# A helical minibinder on a bacterial substrate-binding protein, edit by edit

The surface covered here is mostly helical. Its middle is greasy, built from phenylalanines, alanines and an isoleucine, with a tyrosine towards one side. Lysines line one edge, and the two chain ends add arginines and exposed backbone. A good partner must cover the greasy part and satisfy the charged rim.

The target is a peptide ABC transporter substrate-binding protein from Bacteria, possibly only one domain of it. Everything below, structures and binding outcomes alike, was computed; nothing was measured at the bench.

Target sequence: MRTIPEKDWKQMRSLKARVLDDACARIVTSVESIVQKREGRNHEAYLELWDLLHKEDDKIAAMFDDLKRSTAFFKLAAWQIHGLVSDSDLALFTEETQGAVKAINKYARER

Starting design, a 76-residue minibinder: MLNLSPEEKKRVKKRLYRLWKEMQDADSNEEFIRAIKKFAKLFNRTGVEVDEDDEEFDDDFKEALRIYANIAYGPQ

Co-folded model of the target and the binder:
Amino acid sequence: MRTIPEKDWKQMRSLKARVLDDACARIVTSVESIVQKREGRNHEAYLELWDLLHKEDDKIAAMFDDLKRSTAFFKLAAWQIHGLVSDSDLALFTEETQGAVKAINKYARER
Amino acid sequence: MLNLSPEEKKRVKKRLYRLWKEMQDADSNEEFIRAIKKFAKLFNRTGVEVDEDDEEFDDDFKEALRIYANIAYGPQ
């Protein structure tokens, strides 16, 4: 199991657009919350928006920039643990890939 | 987390790198699971990360370790 199987790589790439949009939707929801509370505090709201977007951009880059076969299992595991890839989504992959992703998340969170 | 000297951190980075390569070279799920389990134990004990500027390690390993840290320390 040196790299992700080619059909799973294609599956991961086909999911990327939706997974990215879902991640961004969470961010945009937070933006809406800040904007709704801006009356009488526009400077503070502006700073909150800047801080939110700066922090979230780092996470988006880590999960979605430079998608590579060599790190695909780790990125897919990150999508899963952050709730962006459901168990139903993961079931679309081969058992090899499902096993790798589940093992990564299991041992990363084990205490 | 342990307080590690620079030399101890370097040894941990090299061990994590070797375990990363074992994952890449695994021929079965059982081999992969053994490697990730050891990798996780070492990372969970030490918390050692690699700077993006570190030229001793390839970009794929540095990215993998960064993603792994995100999984391990992320909110749940």

Three binder helices made the starting interface. On helix 1, W20 and M23 lay against target F74. On helix 2, F32 reached target M1, F73, A100 and I104, while I36 touched I104, and K37 and A40 met Y107. On helix 3, D60 and E63 faced target lysines, and A64, I67, Y68 and I71 covered the greasy middle. Each design below was compared with the parent, the best design so far.

1. If the parent was edited by I to E at position 33, A to N at position 64 and I to F at position 67, it was predicted to bind the target far less strongly. The parent stayed. I33, on helix 2, had only grazed target A103 and Y107, and E33 touched nothing steadily. On helix 3, N64 exchanged F74 for a hydrogen bond with T71, and F67 spread over A62, M63, K75 and A78. The whole binder also shifted its pose. Polar side chains probably suited this greasy surface poorly, but the three edits cannot be separated.

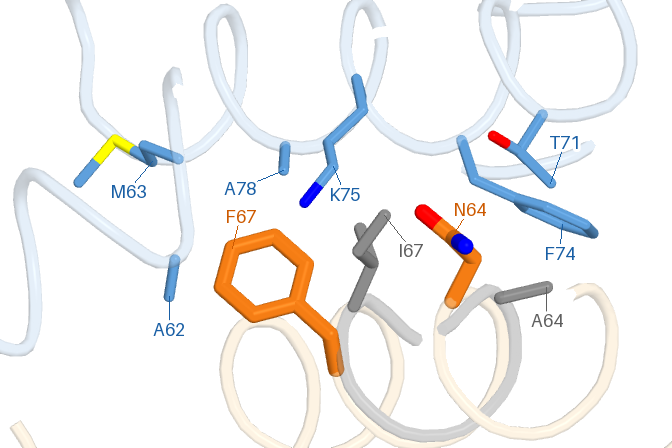
Close-up of I67F and A64N near target A62, M63, T71, F74, K75 and A78, with the old side chains gray, the new ones orange and the target's residues blue. Each close-up shows one of several predicted models, with close polar atoms joined by dashes; the text follows the consensus of the predictions, so the two can differ.

2. The way I see it, F to W at position 32 was a predicted non-event for binding, and the parent stayed. F32 sits on helix 2 against target M1, F73, A100 and I104. W32 kept the last three and swapped M1 for R2. Both side chains are large, nonpolar aromatics, which may be why the exchange cost nothing.

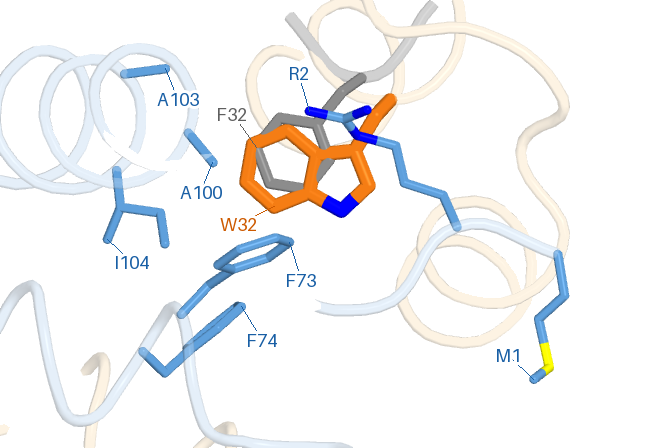
Close-up of F32W beside target M1, R2, F73, F74, A100, A103 and I104.

3. Note on I to T at position 36 with E to D at position 63: predicted binding stayed put, and so did the parent. On helix 2, T36 still touched target I104. On helix 3, E63 had paired with K68 and K75 and hydrogen-bonded to T71; the shorter D63 kept only K68 and came near D66, a like charge. Q24 gained a hydrogen bond to the backbone of S70, which may have offset some of the loss.

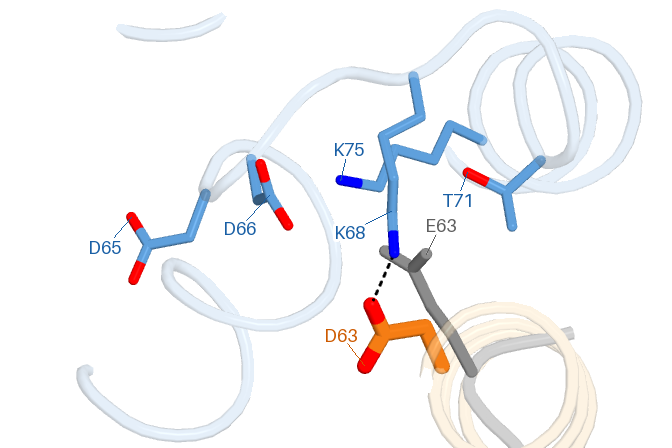
Close-up of E63D beside target D65, D66, K68, T71 and K75.

4. N to H at position 44 and E to L at position 63 / the target: no predicted effect, so the parent stayed. N44, on helix 2, had hydrogen-bonded to the backbone of target E110; H44 turned to the backbone of Y107 and A108 instead. L63 gave up both lysine salt bridges and kept only its contact with T71. The new bonds at H44 may have made up for the lost charge pairs, or those pairs may have mattered little.

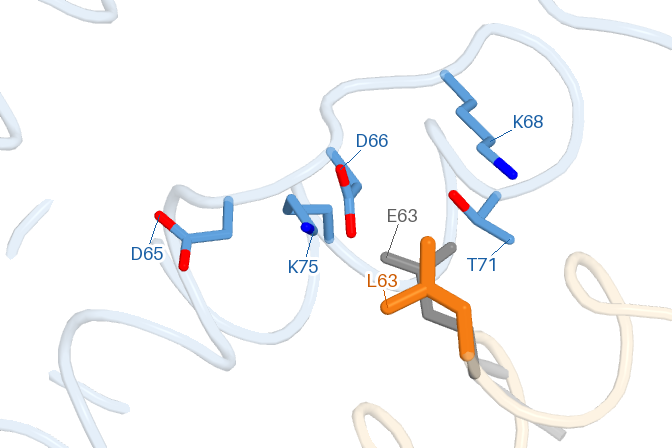
Close-up of E63L beside target D65, D66, K68, T71 and K75.

5. If the parent was edited by A to T at position 40 and Y to F at position 68, it was predicted to bind far less strongly, and it was kept unedited. T40, on helix 2, held target Y107 and added A108. F68, on helix 3, still lay on F74 and A108. Nearby, F32 lost I104 and gained R2. The contacts do not account for so large a drop, and neither edit can be singled out.

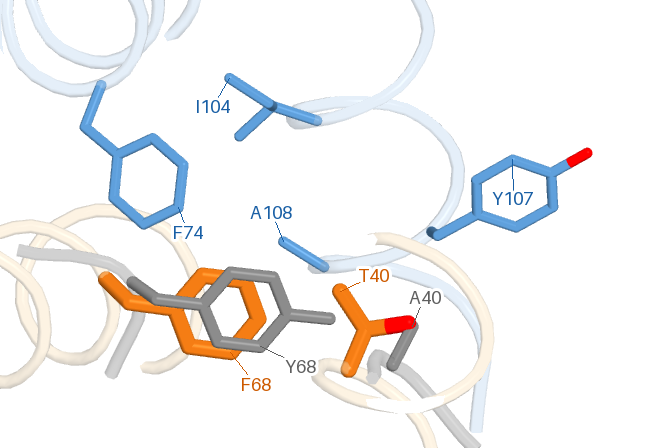
Close-up of Y68F and A40T beside target F74, I104, Y107 and A108.

6. The way I see it, W to F at position 20, I to T at position 67 and P to A at position 75 were together a predicted gain for binding, and all three were carried into a new parent. F20, on helix 1, lost W20's steady contacts with target T71 and F74. On helix 3, T67 kept F74 and K75 and added a hydrogen bond to the backbone of A62, while A75 touched I81, A108 and R109, where P75 had scarcely met R109. The helix 3 changes may have outweighed the loss at position 20, but no edit was tested alone.

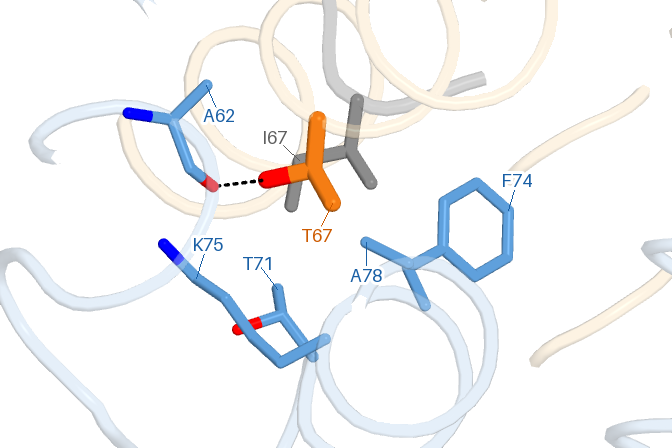
Close-up of I67T beside target A62, T71, F74, K75 and A78.

7. Note on F to H at position 32, I to F at position 36 and E to S at position 63: predicted binding went down sharply, and the parent stayed. On helix 2, H32 lost target A100 and I104, keeping only R2, while F36 added F74 and Y107 to I104. On helix 3, S63 gave up the salt bridges but hydrogen-bonded to K75. Histidine is more polar than phenylalanine, so it may have suited the greasy patch less well, though the blame stays shared.

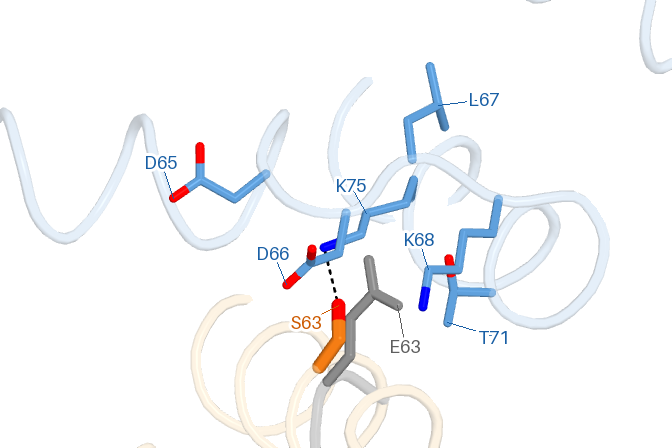
Close-up of E63S beside target D65, D66, L67, K68, T71 and K75.

8. D to E at position 60, E to V at position 63 and Y to Q at position 68 / the target: no predicted effect, and the parent stayed. All three sit on helix 3. E60 lost the salt bridge with target K68 but touched S70 and T71. V63 kept only T71. Q68 still met F74 and hydrogen-bonded to the backbone of I104. I33 and I36 picked up contacts with A100, which may have balanced the losses.

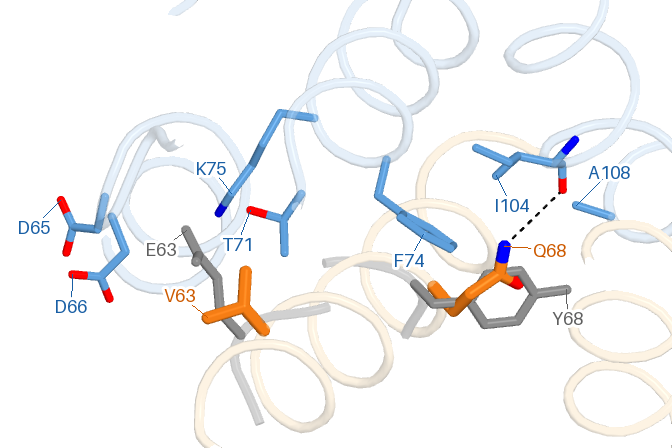
Close-up of E63V and Y68Q beside target D65, D66, T71, F74, K75, I104 and A108.

9. If the parent was edited by N to L at position 29 and E to S at position 63, it was predicted to bind more strongly, and both edits were carried forward. N29, at the start of the helix 2 region, had hydrogen-bonded to target R2; L29 lay on G99 and A100 instead. S63 lost the lysine salt bridges but kept a hydrogen bond to K75. A nonpolar side chain plausibly suits the small residues at G99 and A100, though the pair was tested only together.

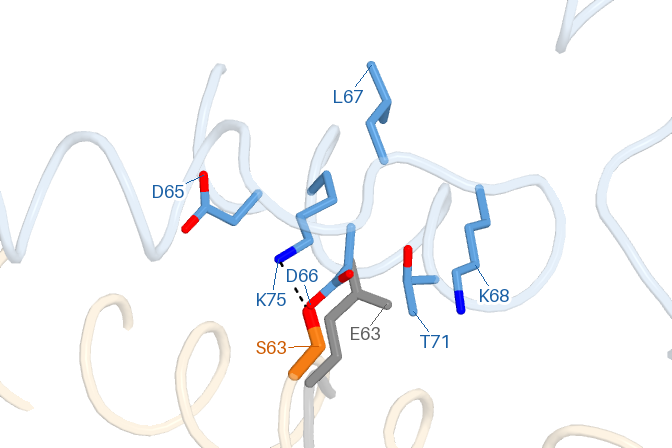
Close-up of E63S beside target D65, D66, L67, K68, T71 and K75.

10. The way I see it, D to M at position 27 and I to Y at position 71 were a large predicted loss for binding, and the parent stayed. M27, in a loop, made only slight contact with target R2. On helix 3, I71 had covered A77, A78, I81 and A108; Y71 kept just I81 and added H82, while N70 lost its hydrogen bond to H82. Tyrosine's bulk may have fitted poorly beside those alanines.

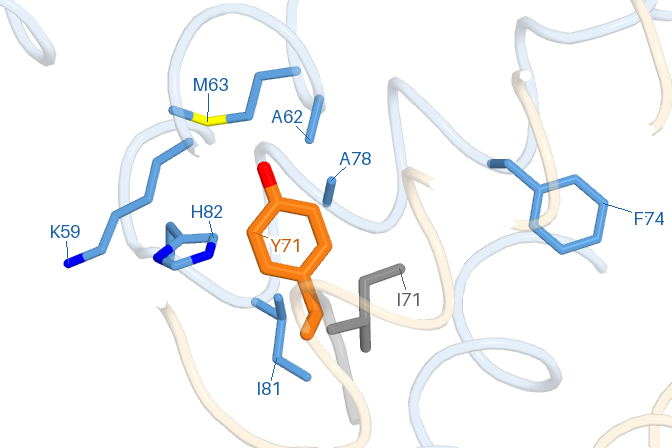
Close-up of I71Y beside target K59, A62, M63, F74, A78, I81 and H82.

11. Note on I to F at position 36: predicted binding went down, and the parent stayed. This single edit on helix 2 gained contacts, with F36 reaching target F74, A103 and Y107 as well as I104. Meanwhile F32 lost I104, A40 lost Y107 and I71 lost A108. The larger ring may have disturbed its neighbors, so extra contact at one position did not mean a better design.

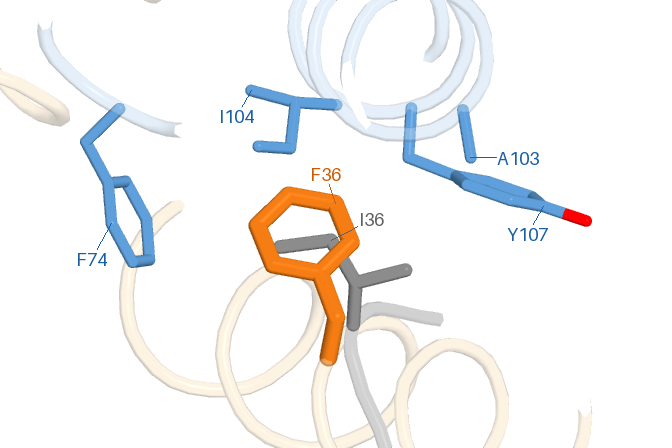
Close-up of I36F beside target F74, A103, I104 and Y107.

12. G to A at position 74 / the target: predicted favorable, and A74 was carried forward. Near the end of helix 3, G74 had only grazed target H82, and A74 did little more, brushing I81 and H82. Direct contact therefore explains little. Alanine favors a helix more than glycine does, so a steadier helix 3 is a reasonable inference.

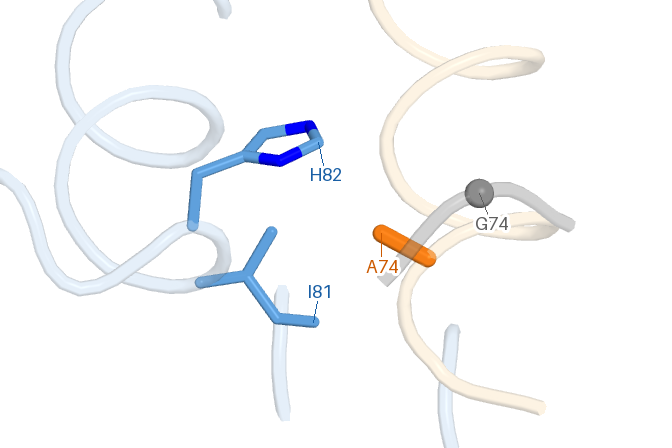
Close-up of G74A beside target I81 and H82.

13. If the parent was edited by D to L at position 60, it was predicted to bind far less strongly, and it stayed as it was. D60, on helix 3, had formed a salt bridge with target K68 and a hydrogen bond to S70. With L60 the model no longer settled on a trustworthy arrangement, so its new contacts cannot be read. Leucine carries no charge to set against the lysine, which probably mattered.

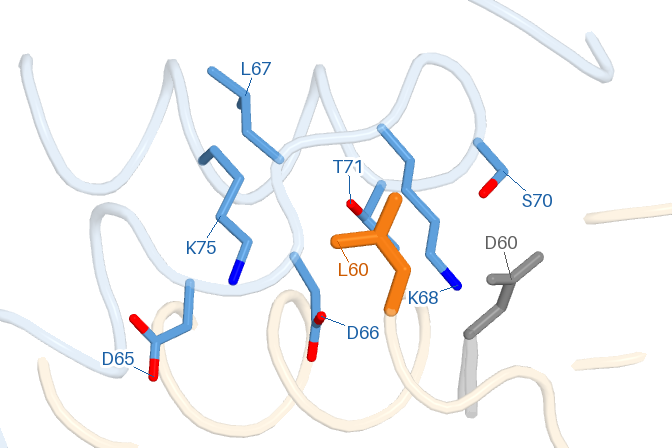
Close-up of D60L, laid onto the earlier design's pose, beside target D65, D66, L67, K68, S70, T71 and K75.

14. The way I see it, N to H at position 70 was a predicted non-event for binding, and the parent stayed. N70, on helix 3, had touched target A62 and H82 and hydrogen-bonded to H82. H70 turned towards D58 and K59 while keeping A62. The new neighbors may have compensated for the lost hydrogen bond.

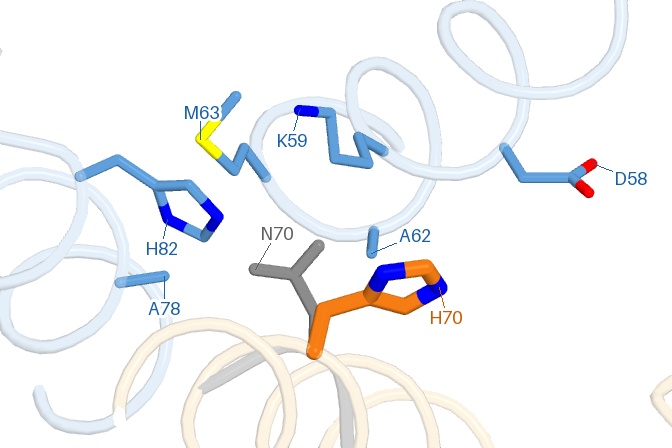
Close-up of N70H beside target D58, K59, A62, M63, A78 and H82.

15. Note on S to T at position 63 and I to T at position 71: predicted binding stayed put, as did the parent. Both lie on helix 3. T63 exchanged its hydrogen bond with target K75 for contact with T71. T71 of the binder kept I81 but lost A77 and A78. New contacts from D60 to the target's T71 and from A75 to I81 may have helped cover the difference.

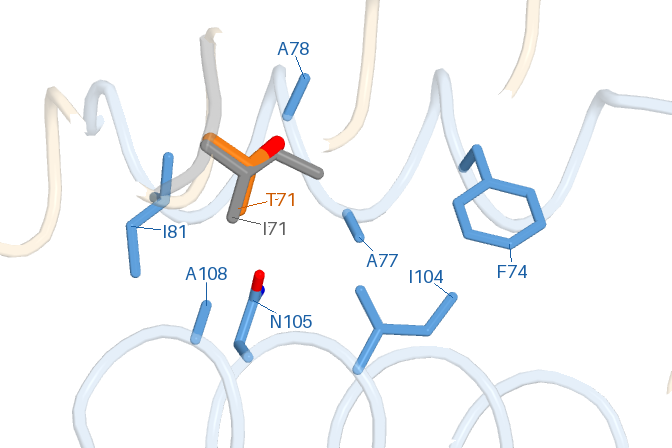
Close-up of I71T beside target F74, A77, A78, I81, I104, N105 and A108.

16. F to Y at position 20, N to L at position 70 and I to S at position 71 / the target: no predicted effect, and the parent stayed. On helix 1, Y20 kept target F74 and added a hydrogen bond to the backbone of S70. On helix 3, L70 lost its hydrogen bond to H82 but covered K59, A62, M63 and H82, while S71 made only slight contacts. Gains at 20 and 70 may have paid for the loss at 71.

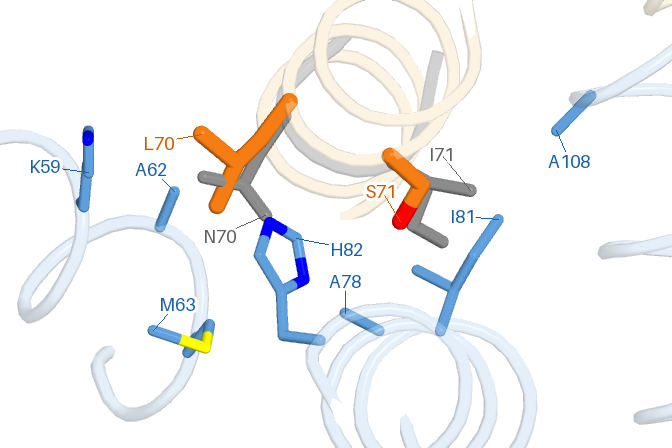
Close-up of N70L and I71S beside target K59, A62, M63, A78, I81, H82 and A108.

17. If the parent was edited by L to D at position 29, I to F at position 36 and A to G at position 74, it was predicted to bind far less strongly, and it was kept. D29 lost target M1, G99 and A100 and came near E96, a like charge. F36 added Y107, and G74 touched nothing steadily. Repulsion at E96 is a likely contributor, but the three edits came together.

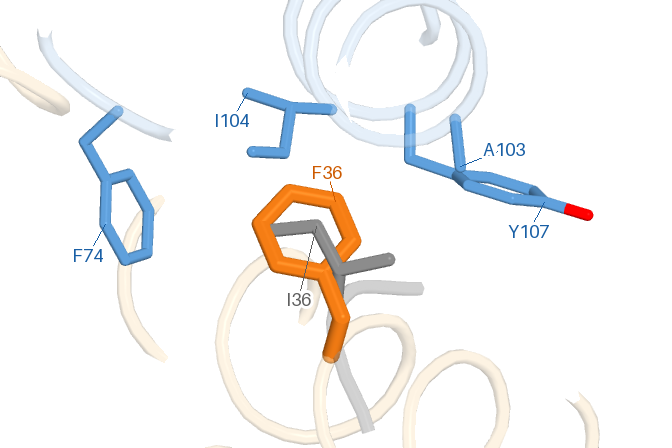
Close-up of I36F beside target F74, A103, I104 and Y107.

18. The way I see it, D to Q at position 25 was a predicted non-event for binding, and the parent stayed. D25, on helix 1, had only grazed target R2, and Q25 made no steady contact. The backbone hydrogen bond between Q24 and R2 also disappeared from the model. With so little contact at position 25 to begin with, there was probably little to lose.

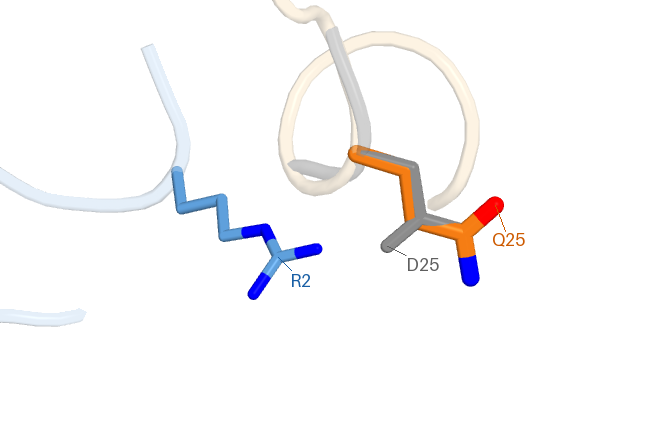
Close-up of D25Q beside target R2.

19. Note on L to M at position 29 and A to Y at position 75: predicted binding went down, and the parent stayed. M29 left target M1, G99 and A100 for E96. Y75, near the end of helix 3, kept A108 and R109, added I81 and hydrogen-bonded to the backbone of N105. Elsewhere F32 lost I104 and I33 lost A103. Those losses in the greasy patch may have outweighed what Y75 gained.

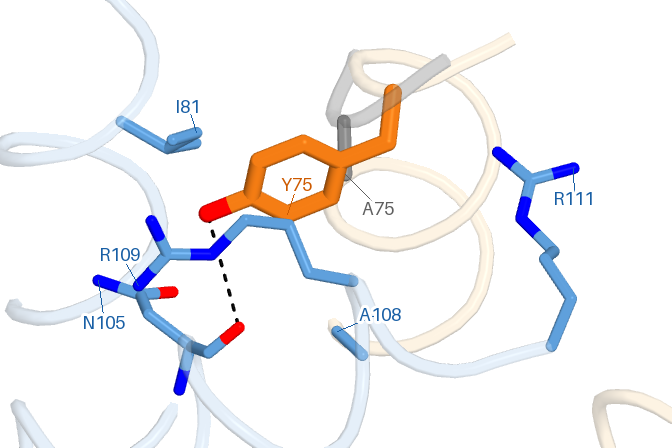
Close-up of A75Y beside target I81, N105, A108, R109 and R111.

The best design was the parent left after trial 12, carrying F20, L29, S63, T67, A74 and A75. Its predicted improvement over the start was large, and its modelled interface was confident.

Final design: MLNLSPEEKKRVKKRLYRLFKEMQDADSLEEFIRAIKKFAKLFNRTGVEVDEDDEEFDDDFKSALRTYANIAYAAQ

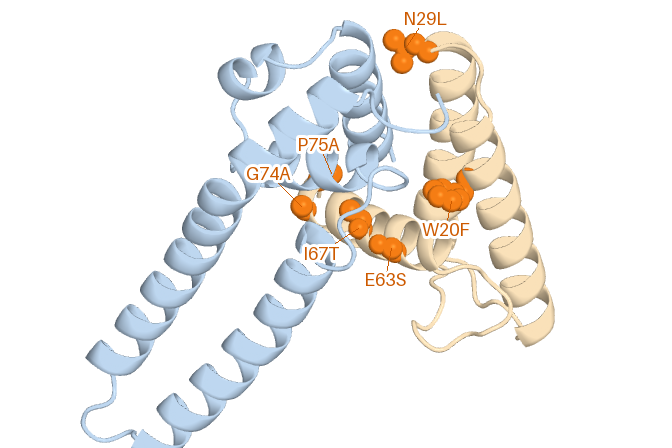
The whole final complex, with the target pale blue, the binder pale orange and the side chains that differ from the start shown as orange spheres.

What does this target want from a binder? The predictions favor a nonpolar helix 2 over target A100 and I104: a large aromatic at 32, where F and W did equally well, and I rather than F at 36. At 29, L came in with a gain, while D and M appeared only in weaker designs, always alongside other edits.

On helix 3, the predictions favor an acidic residue at 60, facing K68; D and E were tolerated, and L was costly. Position 63 is forgiving, since acidic, small polar and nonpolar side chains all appeared without a loss in some design. At 67, T arrived with a gain and F with a loss, both in mixed sets. Position 71 accepted I, T or S, whereas Y came with a large loss. Positions 70 and 25 tolerated change, and A was favored over G at 74.

The designs to avoid, on these predictions, put charge against like charge near E96, remove the acid facing K68, or force bulk into helix 2 at 36. More contact was no guarantee of better predicted binding.